Scientist: The binder, an antibody Fv, covers a surface where hydrophobic helix faces meet loops bearing acidic and aromatic side chains. The target is an anti-sigma factor antagonist from Solirubrobacterales.

Its sequence is: MDANPIVLDETAGDVVVVVVEGEHDIYTAPTLRERLDEALGRGGGIVVDLTAATFVDSSVLGALLDARRRAIEAGQGYVVCVGDAVEPGVQRILDITGLVPVLPVLQGREEAITAARSSNGTSE

The starting design is: VH: EVTLKESGPALVKPTQTLTLTCTFSGFSLSTSGIRVGWIRQPPGKALEWLANINYKDRKAYNPSLKNRLTISKDTSKNQVVLTMTNMDPVDTATYYCARTYHFIIDVWGQGTMVTVSS VL: DIQMTQSPSSLSASVGDRVTITCLASEDIYVFLAWYQQKPGKAPKLLIYAAPHLESGVPSRFSGSGSGTDYTLTISSLQPEDFATYYCQQAFSYPWTFGGGTKVEIK

Structure prediction before any mutation:
């Protein structure tokens, strides 16, 4: 049983939510890149939901940053979200890197969906 | 105090398999933020990252050496083991064990020199 | 693999000099960059992580800067104990790769 699934949630219609659950690192980063490729291919807004993530490393952040770059180039909205209480394994790397305003990271899935939808189709 | 110490042979013949053991103290390989890994440095040359492993046996290898490297752990002994097959004189180097916290290599062992010659 | 080009490969300097070492990545590494100091016969020692962050216990004369592909280590006033070889290292993408090193020698 893989306890660390990465799943596309398309129920928001024009925004695809990439749900990241559990621990993720170099071992799972290729799967994350595949899911992000699928989300980019939809052509709409993208939310990466880290609410249920318990650990991420630089490989995971690298995948998120690469997807961010590609979304910007394609004019797609792109937002990462976290929940009310961020796990230490996620908070540490966000704090050290200063990427919260860069990705950007918002608190709450609904706020992230709204932001990704609003940003979709903007100029560079 | 966090320490790591490398042990293994100082001299290996070409084609033989190298086995290096890293014994560490002051932390355990039991949390998601920590990896233990290996870096080597040929005499007078730059550092080359080799492999690392976490508590769930999630491993990363340098792809230029992927078919020659195996990394494993023994959590009960606070040990990480590197095996490198088909040694060649160009593999002569100091081999370092090191701890990574997230993406930061923050503590290094003293290193062990391995010479590969006939 | 991300190539790290470090310059200069060596330099000679006097105590009190300001020293600048440059590291260029072959692609964006998003501040996933560390600097290490290595003295002869010793293991490397972490100085700076995530581009500008100074490791605990490292003197404030060491500083890091940069973004994207261009990163710099600065020693504001060189001290006798700072004569060493310095390496940059990217941690954005496996395999993690190091620069070729910069040897800082007494003039």
């Amino acid at each position: 049983m893989d306890a660390n699934p990465i799943v596309l949630d398309e129920t928001a219609g024009d925004v695809v939510v990439v749900v990241v659950e559990g621990e993720h690192d170099i071992y799972t980063a290729p799967t994350l890149r595949e899911r992000l490729d699928e989300a980019l291919g939809r052509g709409g807004g993208i939310v990466v939901d880290l609410t249920a993530a318990t650990f991420v490393d630089s490989s995971v952040l690298g995948a998120l940053l690469d997807a961010r770059r590609r979304a910007i180039e394609a004019g797609q909205g792109y937002v990462v979200c976290v929940g009310d209480a961020v796990e230490p394994g996620v908070q540490r790397i966000l704090d050290i890197t200063g990427l919260v305003p860069v990705l950007p990271v918002l608190q709450g899935r609904e706020e992230a969906i709204t932001a990704a939808r609003s940003s979709n189709g903007t100029s560079e | 105090e966090v320490t790591l110490k490398e042990s293994g042979p100082a001299l290996v013949k070409p084609t033989q398999t190298l086995t290096l053991t890293c014994t560490f103290s002051g932390f355990s390989l039991s949390t998601s933020g920590i990896r233990v890994g290996w870096i080597r440095q040929p005499p007078g040359k730059a550092l080359e990252w080799l492999a690392n492993i976490n508590y769930k046996d999630r491993k990363a290898y340098n792809p230029s050496l992927k078919n020659r490297l195996t990394i494993s752990k023994d959590t009960s002994k606070n040990q990480v083991v590197l095996t490198m097959t088909n040694m060649d004189p160009v593999d002569t180097a100091t081999y370092y064990c090191a701890r990574t916290y997230h993406f930061i290599i923050d503590v290094w062992g003293q290193g062990t020199m391995v010479t590969v010659s006939s | 693999d991300i190539q790290m080009t470090q310059s200069p490969s060596s330099l000679s300097a006097s105590v009190g000099d300001r020293v600048t070492i440059t590291c260029l990545a072959s692609e964006d590494i998003y501040v996933f960059l560390a600097w290490y100091q290595q003295k002869p016969g010793k293991a490397p020692k972490l100085l700076i992580y995530a581009a500008p962050h100074l490791e605990s216990g490292v003197p404030s004369r060491f500083s890091g800067s940069g973004s994207g592909t261009d990163y710099t280590l600065t020693i504001s006033s060189l001290q006798p104990e700072d004569f060493a070889t310095y390496y940059c290292q990217q941690a954005f993408s496996y395999p993690w790769t190091f620069g070729g090193g910069t040897k800082v020698e007494i003039k």

Numbering is sequential along each chain, not by an antibody scheme. What does light Phe92Leu in CDR-L3 do?

Colleague: All structures and outcomes here are computed, not measured. This design ranks better, so light Leu92 is kept. The ring's contacts with target Gly62 and Leu65 give way to a backbone hydrogen bond to target Ser58, perhaps because a smaller side chain lets the loop settle.

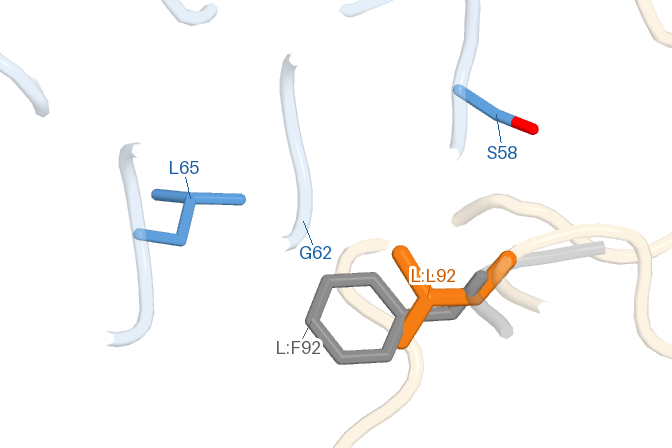
Light Phe92Leu, with the old side chain gray, the new one orange, and target Ser58, Gly62 and Leu65 blue. Dashes in these pictures mark polar contacts in a single prediction; some don't hold up in repeat predictions, and the text doesn't count them.

Scientist: What about heavy Arg58Lys in CDR-H2 with light Leu92Asn?

Colleague: The pair ranks far worse. Heavy Arg58 forms salt bridges with target Asp2 and Asp25 and lies against Tyr27. The variant cannot be placed reliably on the target, so its contacts offer no explanation.

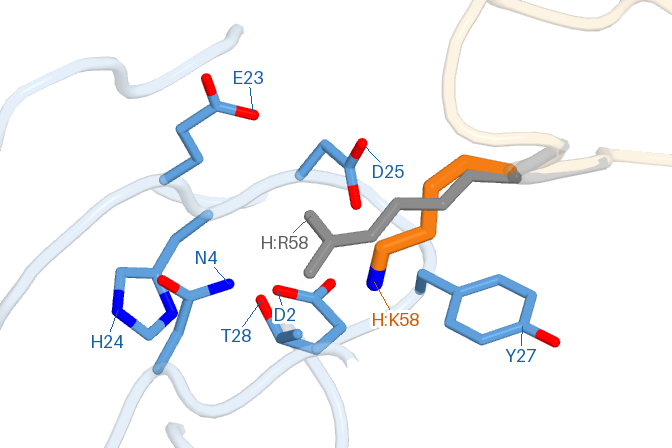
Heavy Arg58Lys, laid onto the earlier design's pose, near target Asp2, Asp25 and Tyr27.

Scientist: And light Phe32Thr in CDR-L1?

Colleague: Predicted affinity is far lower, and the binding pose becomes uncertain. Phenylalanine rests against target Ser58, Leu61 and Thr97, a patch that threonine is probably too small to cover.

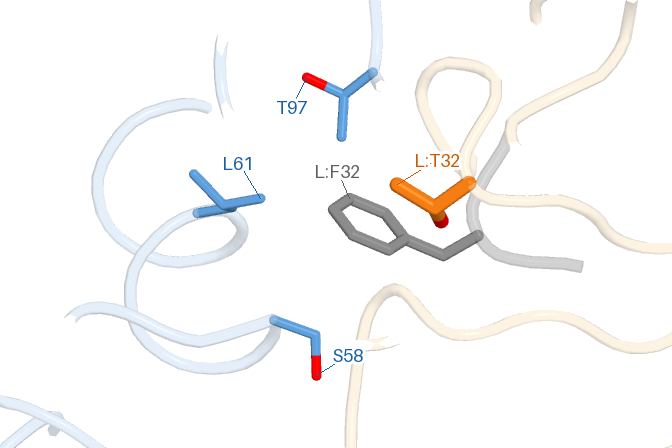
Light Phe32Thr beside target Ser58, Leu61 and Thr97.

Scientist: How does heavy His102Tyr in CDR-H3 fare?

Colleague: It comes out far ahead in the prediction and becomes the best design so far. Histidine meets only target Phe55, whereas tyrosine also reaches Gly89, Arg92, Ile93 and Ile96, apparently bridging loop and helix. Light Val31 gains contact with target Thr97, although light Leu92 loses its hydrogen bond.

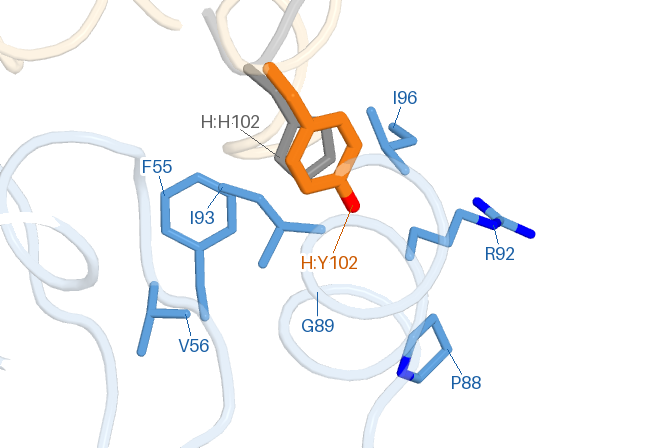
Heavy His102Tyr among target Phe55, Gly89, Arg92, Ile93 and Ile96.

Scientist: What happens with heavy Lys56His in CDR-H2 plus light Phe32Val?

Colleague: That design ranks far worse. Histidine gives up lysine's salt bridge to target Glu23, while valine loses target Leu61 and only grazes Ser58 and Thr97. Either could matter, though the valine echoes the earlier threonine.

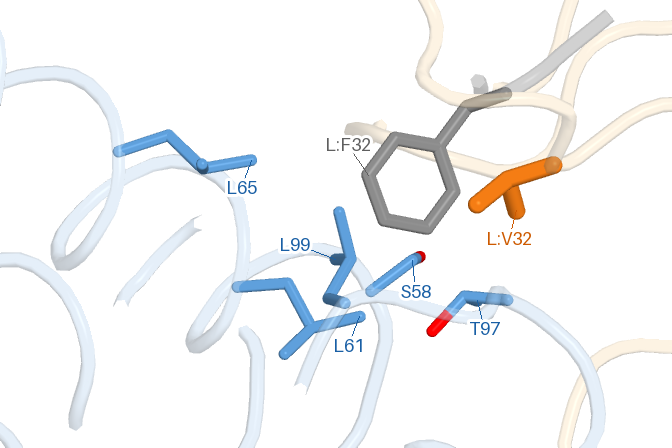
Light Phe32Val near target Ser58, Leu61 and Thr97.

Scientist: And heavy Arg35Trp in CDR-H1?

Colleague: Predicted affinity is lower. A salt bridge to target Asp25 is traded for contact with Phe55, and heavy Ser32 loses its hold on target Glu23 and Phe55. The bulky ring may disturb its neighbours.

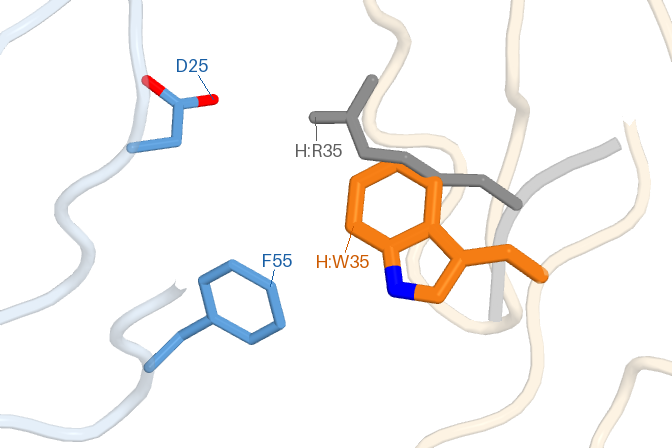
Heavy Arg35Trp with target Asp25 and Phe55.

Scientist: What does light Tyr94Phe in CDR-L3 do?

Colleague: It ranks worse. Both rings touch target Ile26, so the hydroxyl seems to contribute something the contacts don't reveal.

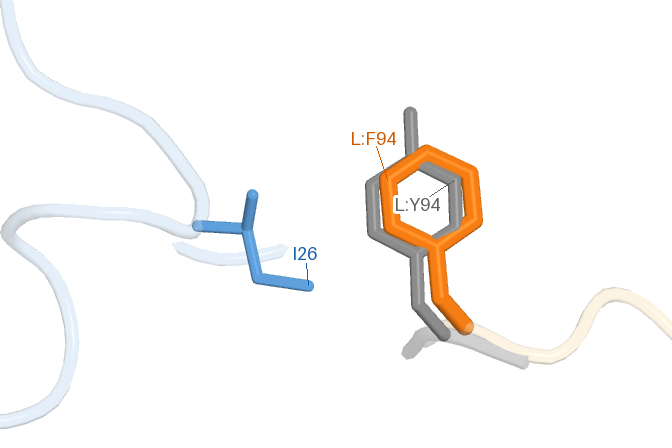
Light Tyr94Phe beside target Ile26.

Scientist: How about heavy Lys56Glu with light Ala50Ser in CDR-L2?

Colleague: Together they come out behind in the prediction. The salt bridge to target Glu23 becomes a meeting of negative charges. Serine hydrogen-bonds to the backbone of target Ile96, which alanine only brushes. Repulsion plausibly outweighs that bond, but the substitutions aren't separated.

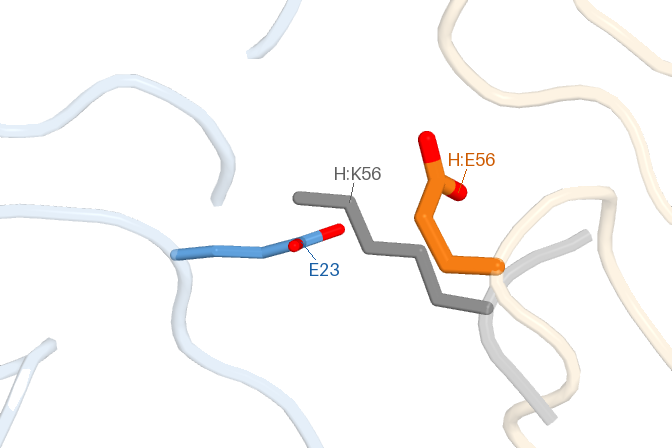
Heavy Lys56Glu near target Glu23.

Scientist: And heavy Gly33Met in CDR-H1 with light His53Lys in CDR-L2?

Colleague: Predicted affinity is higher, and both carry forward. Methionine lies against target Phe55, which glycine hardly reaches. Lysine hydrogen-bonds to the backbone of target Asp95 and Ile96, where histidine only skims Ile96. Heavy Tyr102 also gains a hydrogen bond to the backbone of target Gly89. Neither substitution can take sole credit.

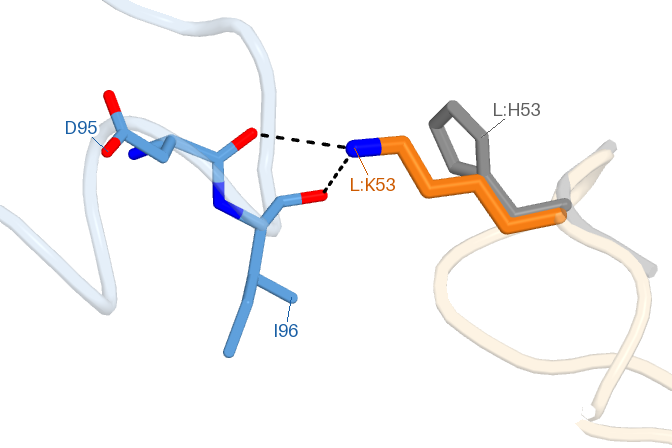
Light His53Lys beside target Asp95 and Ile96.

Scientist: What about light Tyr94Leu?

Colleague: It ranks worse than the best design so far. Leucine still meets target Ile26, suggesting that hydrophobic contact alone doesn't replace tyrosine.

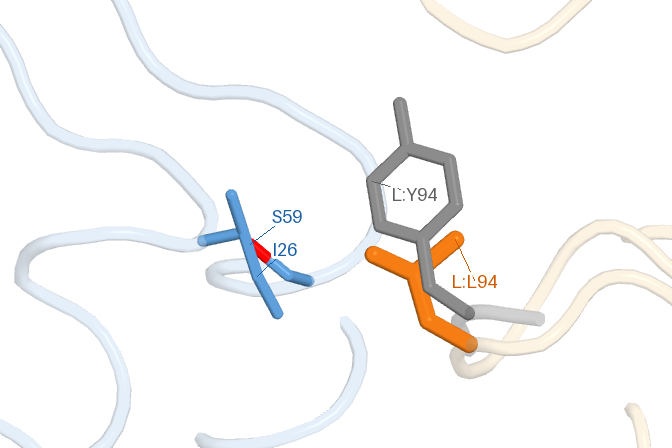
Light Tyr94Leu with target Ile26 and Ser59.

Scientist: How does heavy Tyr55Gln in CDR-H2 fare?

Colleague: The ranking is about the same, so tyrosine stays. It scarcely reaches target Glu23, and glutamine makes no lasting contact. Heavy Arg35 loses its salt bridge here too, so that loss alone may not explain the tryptophan result.

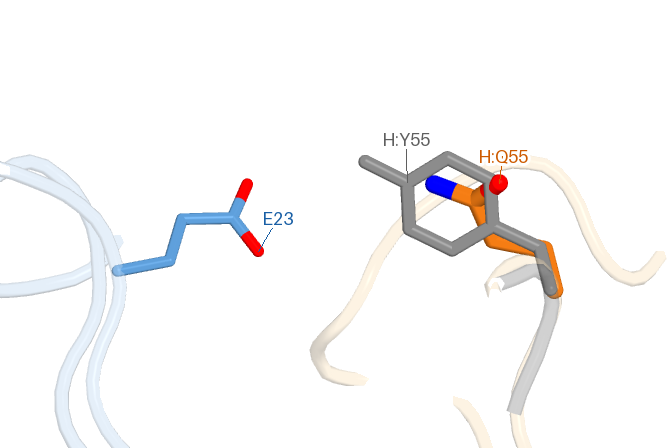
Heavy Tyr55Gln near target Glu23.

Scientist: And light Ala50Ile?

Colleague: This one falls far behind in the prediction. Alanine now sits against target Ile96, yet the larger isoleucine only grazes Ile96 and Thr97. Heavy Ile104 loses contact with target Ile96, and light Tyr30 loses its hydrogen bond to target Asp66. The branched side chain may wedge the surfaces apart.

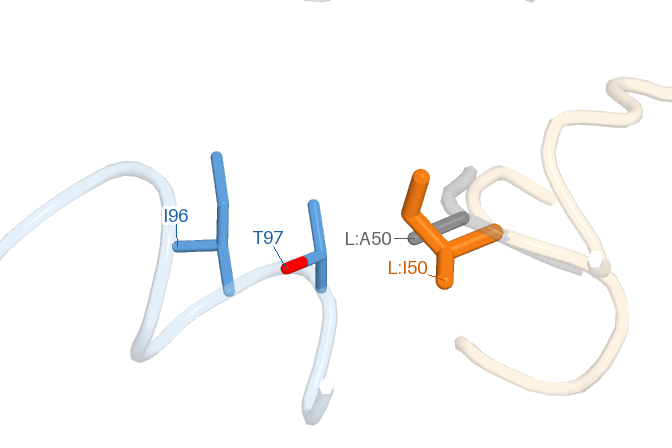
Light Ala50Ile beside target Ile96 and Thr97.

Scientist: What does light Lys53Asn do?

Colleague: Predicted affinity is essentially unchanged, and lysine stays. Asparagine keeps the hydrogen bond to the backbone of target Ile96 but not Asp95, so the positive charge seems dispensable.

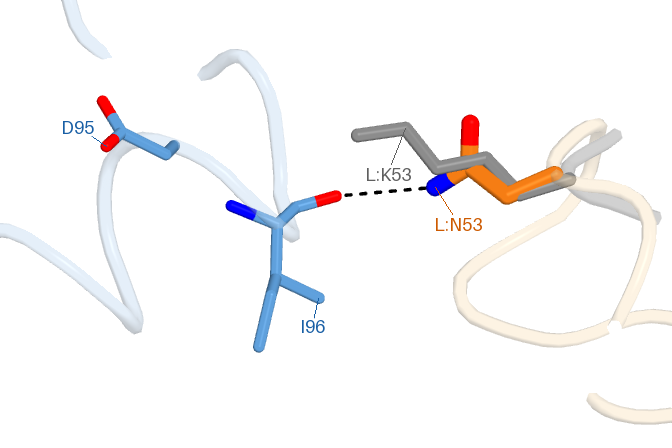
Light Lys53Asn with target Asp95 and Ile96.

Scientist: What about heavy Arg58Glu with light Tyr94Met?

Colleague: The design ranks worse. Glutamate keeps contact with target Tyr27 but puts a like charge beside Asp25 in place of a salt bridge. Methionine still touches target Ile26. Both may cost something, given the other substitutions at light Tyr94.

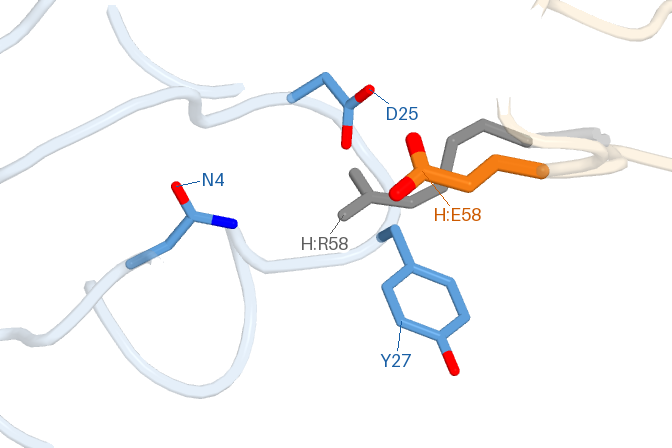
Heavy Arg58Glu near target Asn4, Asp25 and Tyr27.

Scientist: How does heavy Ser32Val in CDR-H1 fare?

Colleague: It comes out about level in the prediction, so serine remains. Valine touches target Glu23 and Phe55 without serine's hydrogen bond to Glu23. Heavy Tyr55 gains such a bond, perhaps compensating, while heavy Tyr102 loses its bond to target Gly89.

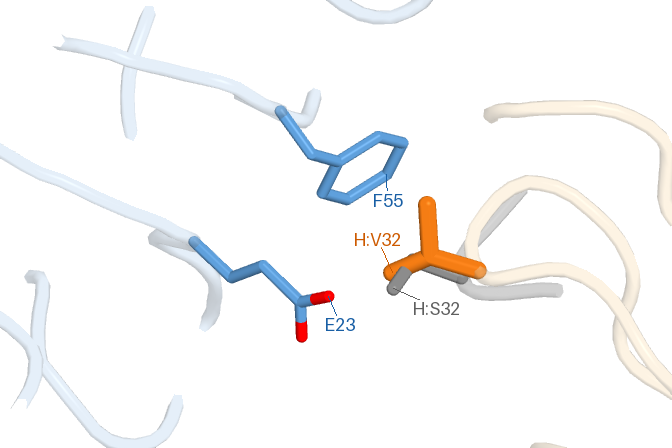
Heavy Ser32Val beside target Glu23 and Phe55.

Scientist: And heavy Ser32Phe?

Colleague: Predicted affinity is lower. The ring meets target Phe55 and Gly89 but leaves Glu23. Heavy Tyr55 and Tyr102 change as they do with valine, so bulk or the lost contact is the likelier cause.

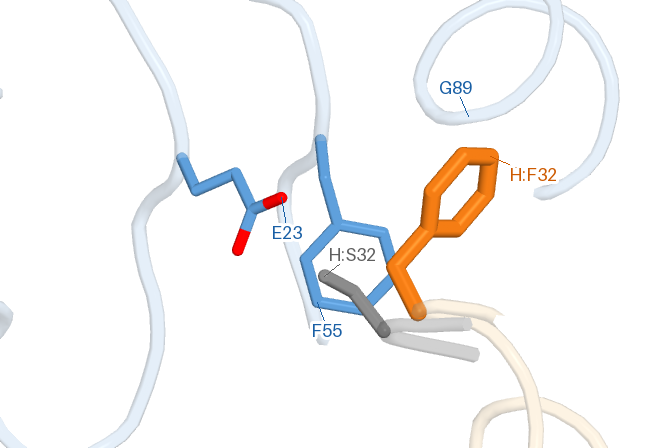
Heavy Ser32Phe among target Glu23, Phe55 and Gly89.

Scientist: Which design is best overall?

Colleague: The one carrying heavy Gly33Met and His102Tyr with light His53Lys and Phe92Leu. It ranks far better than the start, and its interface is predicted with confidence.

Its sequence is: VH: EVTLKESGPALVKPTQTLTLTCTFSGFSLSTSMIRVGWIRQPPGKALEWLANINYKDRKAYNPSLKNRLTISKDTSKNQVVLTMTNMDPVDTATYYCARTYYFIIDVWGQGTMVTVSS VL: DIQMTQSPSSLSASVGDRVTITCLASEDIYVFLAWYQQKPGKAPKLLIYAAPKLESGVPSRFSGSGSGTDYTLTISSLQPEDFATYYCQQALSYPWTFGGGTKVEIK

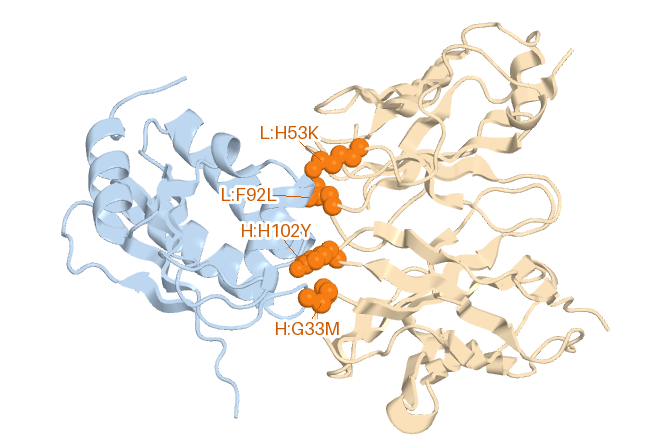
The whole final complex, with the target pale blue, the binder pale orange, and side chains that differ from the start as orange spheres.

Scientist: So what does this target want from a binder?

Colleague: The predictions favor aromatic rings over its helices. The clearest cases are heavy Tyr102, reaching from target Phe55 to Ile93, and light Phe32, covering target Ser58, Leu61 and Thr97. Heavy Tyr101 and Phe103 also contact the helices, though no substitution tests them. Beside target Ile26, light Tyr94 is preferred over phenylalanine or leucine.

Positive charge appears to suit the acidic loop, with heavy Lys56 facing target Glu23 and heavy Arg35 and Arg58 facing target Asp25, though most of that evidence comes from paired substitutions. Heavy Met33 against target Phe55 and a hydrogen-bond donor at light position 53 are favored together, and leucine is preferred to phenylalanine at light position 92.

The predictions argue against acidic side chains facing that loop, against shrinking light Phe32, and against bulky replacements for light Ala50, heavy Ser32 or heavy Arg35.